# Mutational analysis of a minibinder against phosphoglycolate phosphatase

The target was phosphoglycolate phosphatase from *Kangiella*.

Target sequence: MTKLTFPDLVIFDLDGTLVDSAGDIQVAANNTFEELDLPEQPLNQIKRWIGGGAQVFVEQALEYFGKPEWFEQTYRLFMQFYRALPADRTVMFDGVQTLLDQLKQSGVKMAVVSNKPHELIGPIIKHLKLDDYFELVLGGDSLAEKKPSPEPLLHVCRELKVEPNKCWMVGDSSKDAEAAVNAKMPFVGVTYGYALNPSDIRPQGVKHTVVDSLEQLTPLISVERDAYA

Starting binder sequence: MDYLSEGEREEAYRLYRELYEDVYEEYMRTMSLYPRYSEMSPEERRRYDERVERFTRQLKVLFRIRRLLRRPPADRDEYERLMRELEAI

Co-folded model of the target and the binder:
């Protein structure tokens, strides 16, 4: 495991990193497609469109169907269906709870930076009883720019008064890794998420490590914390 | 007769849409309060949580009704069972 500096702040992506939300996204998407007389899509196809936020998801789906001109009505329907059941099938990935608890016990600050619309993030966090873990939660529409721009990460660093090189960005996609590189922030890639290619989470230009479960980071937290005592 | 007629199915779908829109609007009004959840009193949080849970259960039944009605022939006994389930929430 590549050595990372003990963090003062950990910034997490949501979908594909903390939570497996593809099932709820699939339900919302397939209800939308049914309203438009478009064929249902399997989970693996849905996962290929996750990561860029709701607008990008709908754009990619409509490009796939050859219907880019249907964006406005498709987006409205998708958001209506997703808002209605945002967390019904959504669960944390294995090992997530363990790491979050250890970071909280160690006094490490935590934040969420997602390209998901902000209004959908809160219900998921509440459903999973994670309300008290995160100092700040940004959605894709919280700022003028979203990942892979570094600005959401840098914004969190400014708000929480932590230098980027003392933070970890934890994510599952090229957008997360690219944002971390652009922010000069150490990166943790997870293998269990929605990335299309293994190289998507192995960026050049920043220190990084890759894990198969977030609990694999807990020994690094415990050891580094004791060294600071 | 085990299935809704086409006319009954069309009327049931209009009723479904009306019910869905009412529940969805109340659910969204409730959800709009979430940004202030951490500032709520324990009693306000309990009320919020109870409303979210109730509307979520209603929306889940409504989605099952929608699926039944959009995939004819629609089983009459199943439609009536789902409507009773919705009414009981």

All structures and binding outcomes described here were computed, and none was measured.

## 1. Met28→Ala

The first candidate shortened the binder's Met28, which lay in helix 1 against the target's Arg83. When placed in the starting design, Met28→Ala seemed highly unfavorable to predicted binding. Alanine kept no stable contact, and the binder's neighboring Tyr27 lost its packing against target Ala84, although binder Arg45 gained a salt bridge to target Asp132. Methionine's length was probably needed to reach Arg83, and it was retained.

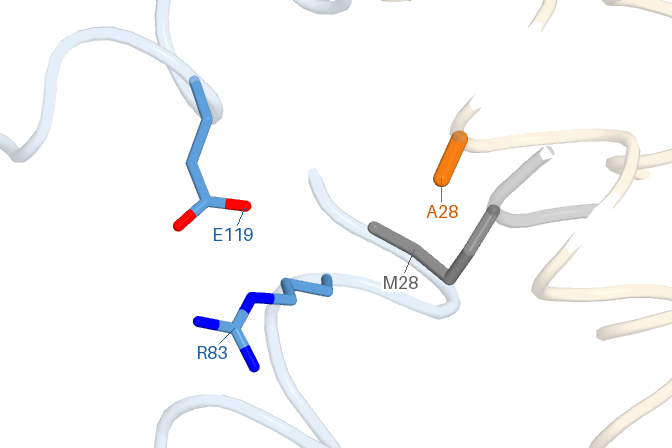
Met28→Ala beside target Arg83 and Glu119, with the old side chain in gray, the new one in orange and target residues in blue. These views use one predicted model apiece and draw its polar contacts as dashes; some don't hold up in repeat predictions, and the text doesn't count them.

## 2. Tyr37→Val

Tyr37, in a binder loop, rested on the target's Lys126. Under Tyr37→Val, the predicted affinity moved sharply downward. Valine still touched Lys126 and also met target Asp131, but the surrounding contacts rearranged: the binder's Tyr34 and Met28 both lost their packing. A short, branched side chain may have seated the loop differently, at the expense of helix 1. The mutation was discarded.

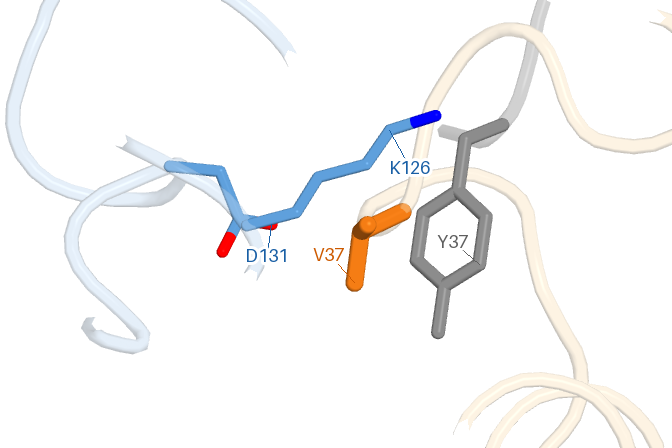
Tyr37→Val with target Lys126 and Asp131.

## 3. Phe63→Ala

In the binder's helix 2, Phe63 covered a hydrophobic patch formed by the target's Phe81, Ala84 and Leu85. Following Phe63→Ala, the binder was predicted to bind less tightly. Alanine only grazed Leu85, which suggested that a methyl group was too small to bury the patch. Phenylalanine stayed in place.

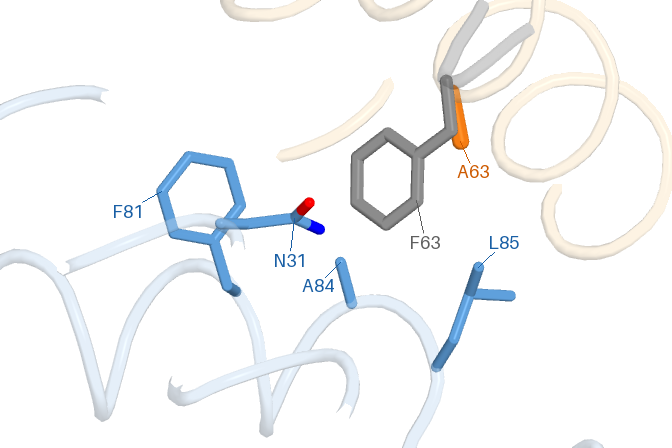
Phe63→Ala with target Asn31, Phe81, Ala84 and Leu85.

## 4. Tyr34→Arg

This candidate placed arginine at the binder's Tyr34, a helix 1 residue that lay against target Gly122 and Lys126 and hydrogen-bonded to Asp131. Relative to the best design so far, the computed affinity was greatly lowered. The binder could not be placed reliably on the target, so no new contacts could be assigned. Losing the ring and bringing a positive charge near Lys126 were both plausible causes, and the mutation was dropped.

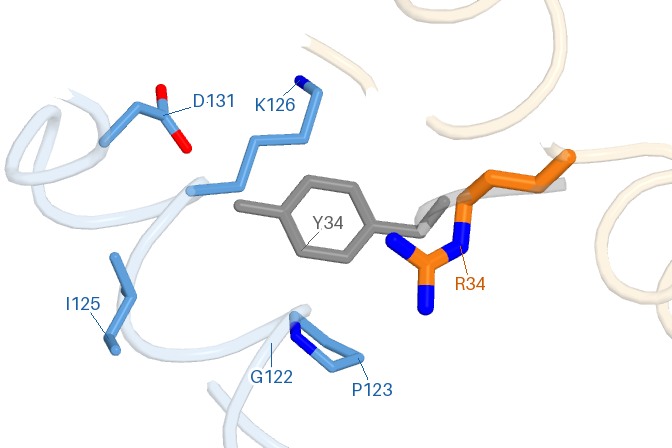
Tyr34→Arg superimposed on the earlier design's pose, near target Gly122, Lys126 and Asp131.

## 5. Arg70→Asp

Arg70, in binder helix 2, formed a hydrogen bond to the backbone of target Glu34 and a salt bridge with Glu35. In the predictions, Arg70→Asp appeared strongly unfavorable to binding. No dependable bound arrangement emerged. The reversed charge would probably have been repelled by this acidic stretch of the target, and the candidate was set aside.

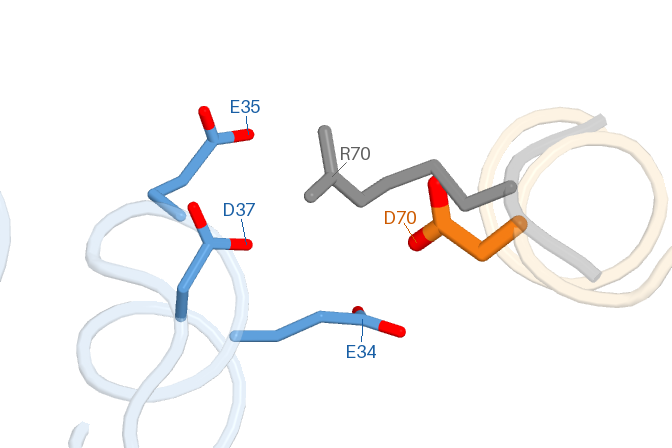
Arg70→Asp superimposed on the earlier design's pose, with target Glu34, Glu35 and Asp37.

## 6. Arg66→Asn

One helical turn earlier, the binder's Arg66 formed salt bridges with target Glu34 and Glu35, hydrogen-bonded to the Asn31 backbone and leaned on Phe81. Under Arg66→Asn, the modelled affinity fell steeply. The binder's position became uncertain, leaving the explanation to chemistry: short, neutral asparagine could presumably replace neither the reach nor the charge of arginine. Arg66 was kept.

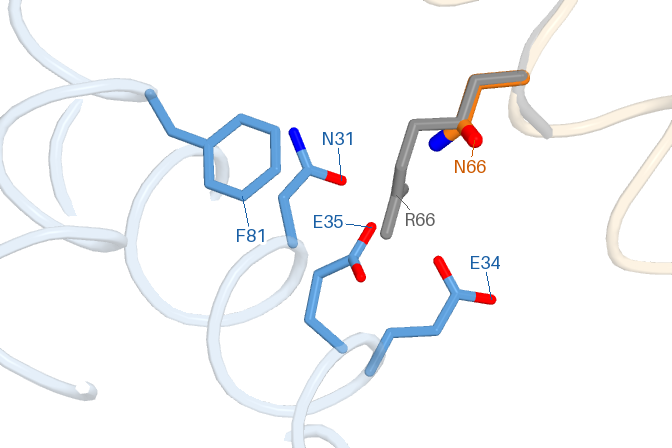
Arg66→Asn superimposed on the earlier design's pose, with target Asn31, Glu34, Glu35 and Phe81.

## 7. Arg70→Leu

The next candidate returned to binder Arg70, the partner of target Glu34 and Glu35. Following Arg70→Leu, the binder was expected to bind far less tightly. Leucine made no lasting contact with the target. Since an uncharged replacement also fared poorly, repulsion was unlikely to be the whole explanation for the aspartate result, and arginine's own polar contacts appeared to matter. The starting sequence remained the best design so far.

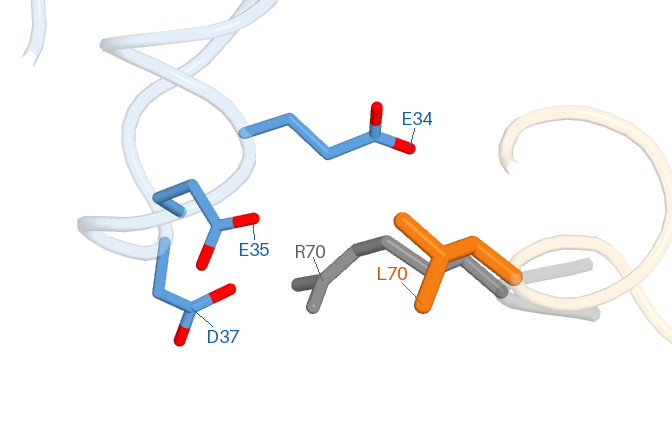
Arg70→Leu with target Glu34, Glu35 and Asp37.

## 8. Leu59→Phe

Leu59→Phe enlarged a residue of binder helix 2 that touched the target's Ala84. Relative to the best design so far, the predicted affinity was raised. Phenylalanine reached both Ala84 and Leu85, probably covering the hydrophobic patch more fully.

Elsewhere, binder Tyr20 came to rest on target Gln80, while target Arg83 gained a hydrogen bond from binder Tyr24 and packing from binder Tyr27. The binder's Tyr24, Tyr34 and Arg70 lost, respectively, packing against target Ala84, the hydrogen bond to Asp131 and the salt bridge with Glu35. The mutation was carried forward.

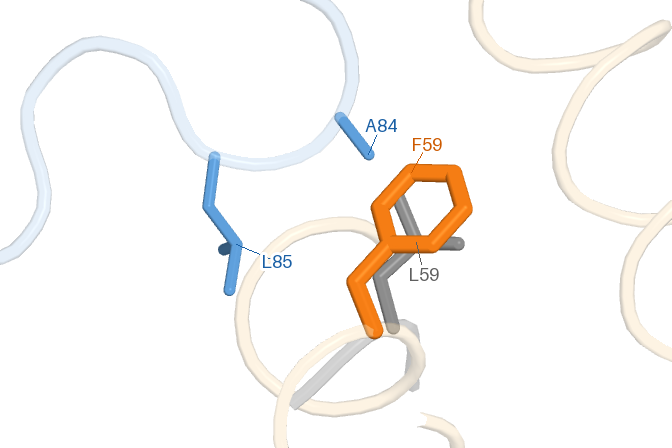
Leu59→Phe with target Ala84 and Leu85.

## 9. Tyr27→Gln

Tyr27, in binder helix 1, now lay against target Arg83 and Ala84 and hydrogen-bonded to the Arg83 backbone. When placed in the best design so far, Tyr27→Gln seemed largely inconsequential for predicted binding. Glutamine gave up the ring's packing but hydrogen-bonded to the backbones of both target residues, which may have balanced the loss. With no clear advantage, it was not adopted.

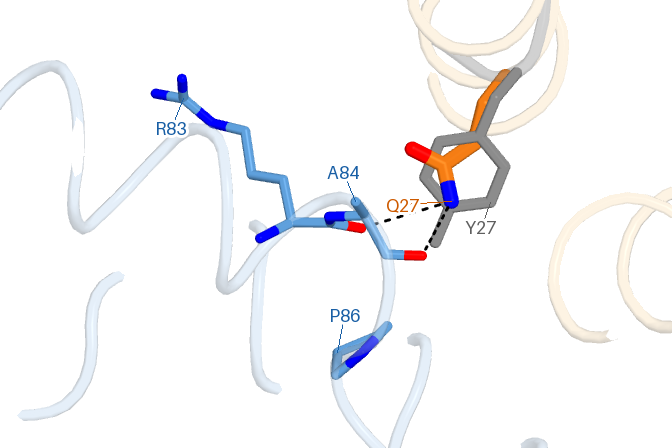
Tyr27→Gln with target Arg83, Ala84 and Pro86.

## 10. Tyr24→Asp

On the same binder helix, Tyr24 packed against target Gln80 and Arg83 and hydrogen-bonded to the latter. Under Tyr24→Asp, the computed affinity dropped a long way. Aspartate formed a salt bridge with target Arg76 and a hydrogen bond to Gln80, but the binder shifted, and its Tyr27 and Met28 lost contacts around target Arg83 and Ala84. The new polar pairs apparently could not replace a ring that helped to seat the helix. Tyr24 was retained.

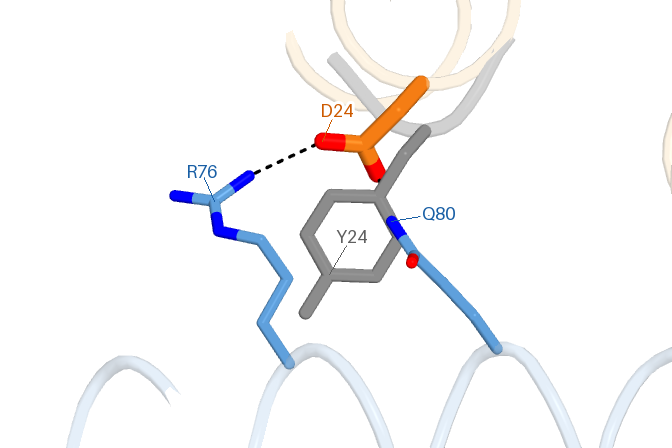
Tyr24→Asp with target Arg76 and Gln80, the previous binder superimposed on the new pose.

## 11. Lys60→Tyr

Lys60, in binder helix 2, ran alongside target Leu85 and formed a salt bridge with Asp88. Following Lys60→Tyr, the binder was predicted to hold the target much less tightly. Tyrosine preserved only the Leu85 contact, and the binder's Tyr27, Met31 and Phe63 each lost some packing. The site seemed to suit lysine's combination of a nonpolar stem and a charged tip, and the mutation was discarded.

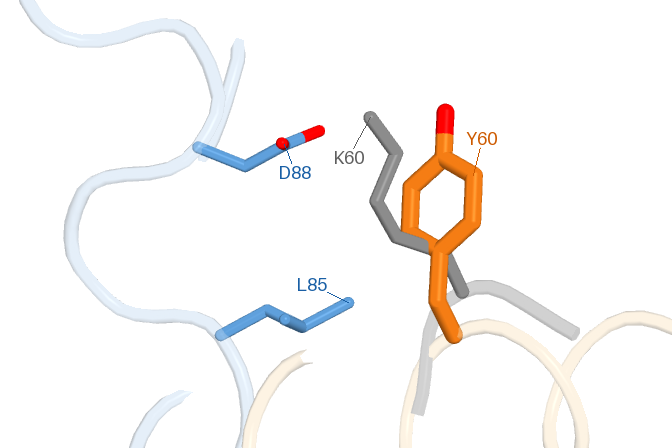
Lys60→Tyr with target Leu85 and Asp88.

## 12. Tyr34→Phe

Tyr34→Phe removed the hydroxyl from a binder residue that, at this stage, touched target Gly122 and Lys126 and hydrogen-bonded to the Gly122 backbone. Compared with the best design so far, the modelled affinity was increased. Phenylalanine lost the hydrogen bond, kept both packing contacts and added target Pro123. Together with the arginine result, this suggested that the ring was the useful part and could settle better without the hydroxyl. Phe34 was carried forward alongside Phe59.

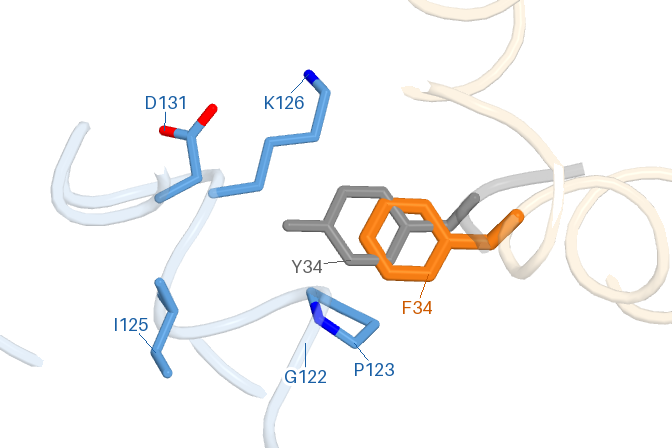
Tyr34→Phe with target Gly122, Pro123, Ile125, Lys126 and Asp131.

## 13. Tyr3→Arg

Tyr3 sat in a loop near the binder's N-terminus and had no persistent contact with the target. Tyr3→Arg appeared to make little difference to predicted binding. Arginine found no regular partner either, presumably because the position lay outside the interface. The mutation was not kept.

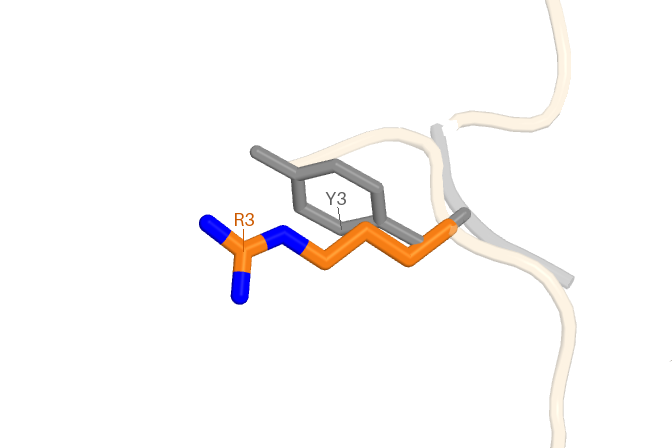
Tyr3→Arg, with no target residue near enough to be shown.

## 14. Tyr37→Asp

The binder's loop residue Tyr37 still rested on target Lys126. Under Tyr37→Asp, the expected affinity moved far downward. Aspartate hydrogen-bonded to target His118 instead of pairing with the lysine. Although other contacts formed nearby, the binder's Tyr27, Met31 and Phe34 lost packing against target Ala84, Pro123 and Gly122, respectively. As with valine, removing the ring seemed to unsettle helix 1, and tyrosine was retained.

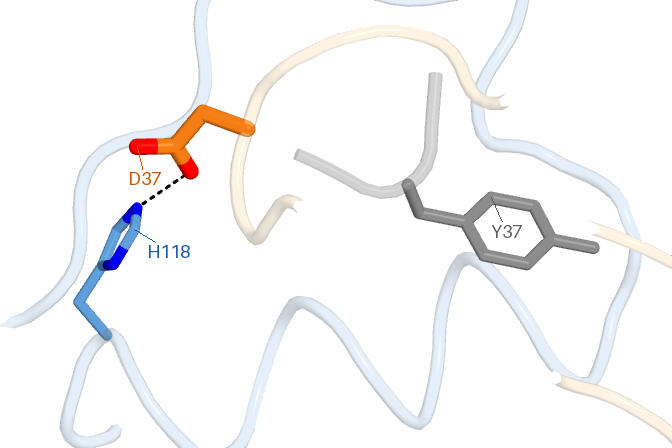
Tyr37→Asp with target His118, the previous binder superimposed on the new pose.

## 15. Tyr20→Gly

Tyr20, in binder helix 1, lay against the target's Gln80. Following Tyr20→Gly, the binder was computed to bind much more weakly. Glycine held no stable contact and the binder shifted, with its Tyr24 leaving target Gln80 and its Tyr27 losing the backbone hydrogen bond and its packing against target Ala84. Both the missing ring and glycine's low helix propensity may have contributed. The candidate was set aside.

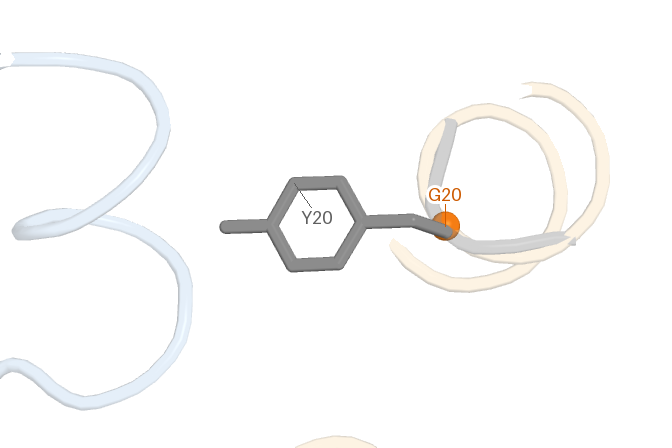
Tyr20→Gly, with the previous binder superimposed on the new pose and no target residue near enough to be shown.

## 16. Tyr27→Ile

Tyr27→Ile revisited the binder residue that covered target Arg83 and Ala84 and bonded to the Arg83 backbone. Relative to the best design so far, the predicted affinity was severely lowered. Isoleucine did not engage the target consistently, and the binder's Tyr24, Met28 and Phe34 also lost packing. Because glutamine had been tolerated, the likely requirement was a side chain that could reach the target backbone and donate a hydrogen bond. Tyr27 stayed.

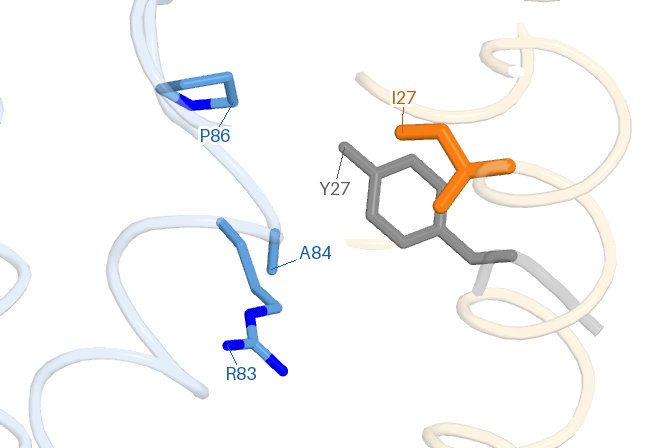
Tyr27→Ile with target Arg83, Ala84 and Pro86.

## 17. Arg66→Ala

The binder's Arg66 now hydrogen-bonded to both the backbone and side chain of target Asn31, while pairing with Glu34 and Glu35 and touching Phe81. In the best design so far, Arg66→Ala seemed very unfavorable to modelled binding. Alanine had no lasting contact, and the binder adopted a different pose. Read with the asparagine result, this suggested that arginine anchored helix 2 to the acidic patch. The mutation was dropped.

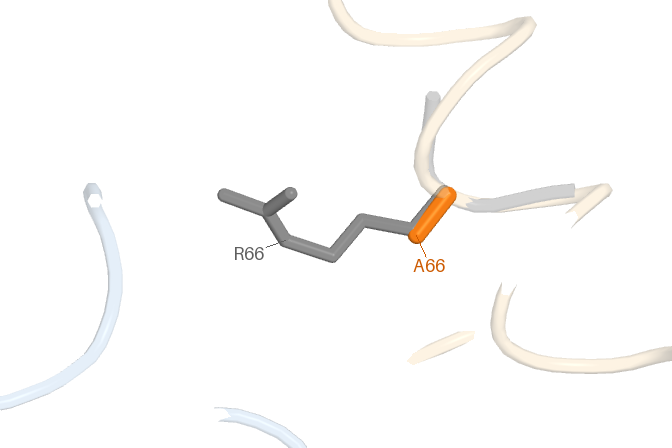
Arg66→Ala, with the previous binder superimposed on the new pose and no target residue near enough to be shown.

## 18. Tyr20→Phe

This candidate removed the hydroxyl from binder Tyr20, which packed against target Gln80. Under Tyr20→Phe, the predicted affinity moved upward. Phenylalanine rested on the same residue, so the contacts did not explain the gain. One possibility, consistent with the glycine result, was that the ring supplied useful packing while the hydroxyl was costly to withdraw from water. The mutation was adopted.

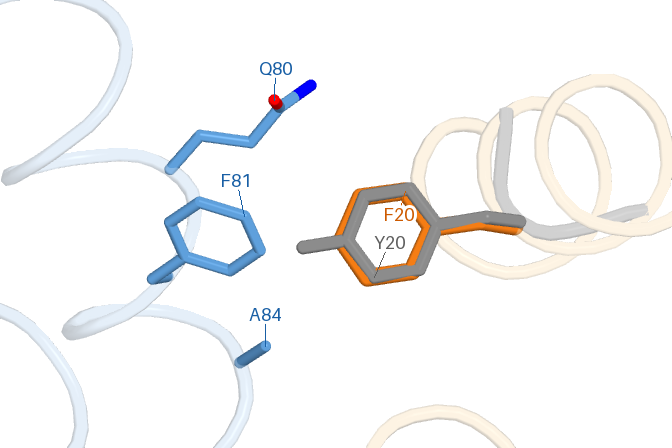
Tyr20→Phe with target Gln80, Phe81 and Ala84.

## The final design and the target's preferences

The best design overall combined Leu59→Phe, Tyr34→Phe and Tyr20→Phe. Its predicted binding was far better than that of the starting design, and its interface was modelled with confidence.

Final binder sequence: MDYLSEGEREEAYRLYRELFEDVYEEYMRTMSLFPRYSEMSPEERRRYDERVERFTRQFKVLFRIRRLLRRPPADRDEYERLMRELEAI

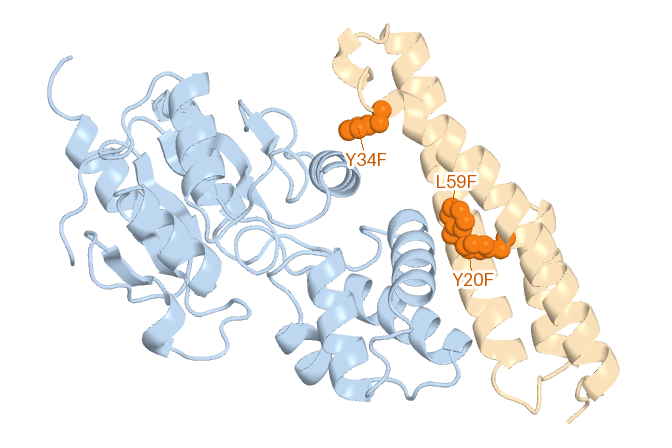
The final complex, with the target in pale blue, the binder in pale orange and the mutated side chains Phe20, Phe34 and Phe59 as orange spheres.

The predictions favored aromatic coverage of the target surface from Gln80 to Leu85. The binder's Phe20 and Tyr24 lay over the Gln80 end, its Phe59 and Phe63 covered target Ala84 and Leu85, and its long Met28 reached target Arg83. Binder position 27 appeared to need a hydrogen-bond donor, either tyrosine or glutamine. Rings were also preferred opposite target Gly122, Pro123 and Lys126, where the binder's Phe34 and Tyr37 were the best residues tried.

Against the target's acidic residues, the predictions favored long, positively charged side chains: binder Arg66 and Arg70 at the patch around target Glu34, Glu35 and Asp37, and binder Lys60 at target Asp88. They disfavored removing or reversing those charges, cutting interface side chains down to alanine or glycine, and replacing contact rings with charged or β-branched residues, even where a new salt bridge or hydrogen bond formed. The predicted gains all came from conservative changes that put phenylalanine at a position already packed against the target.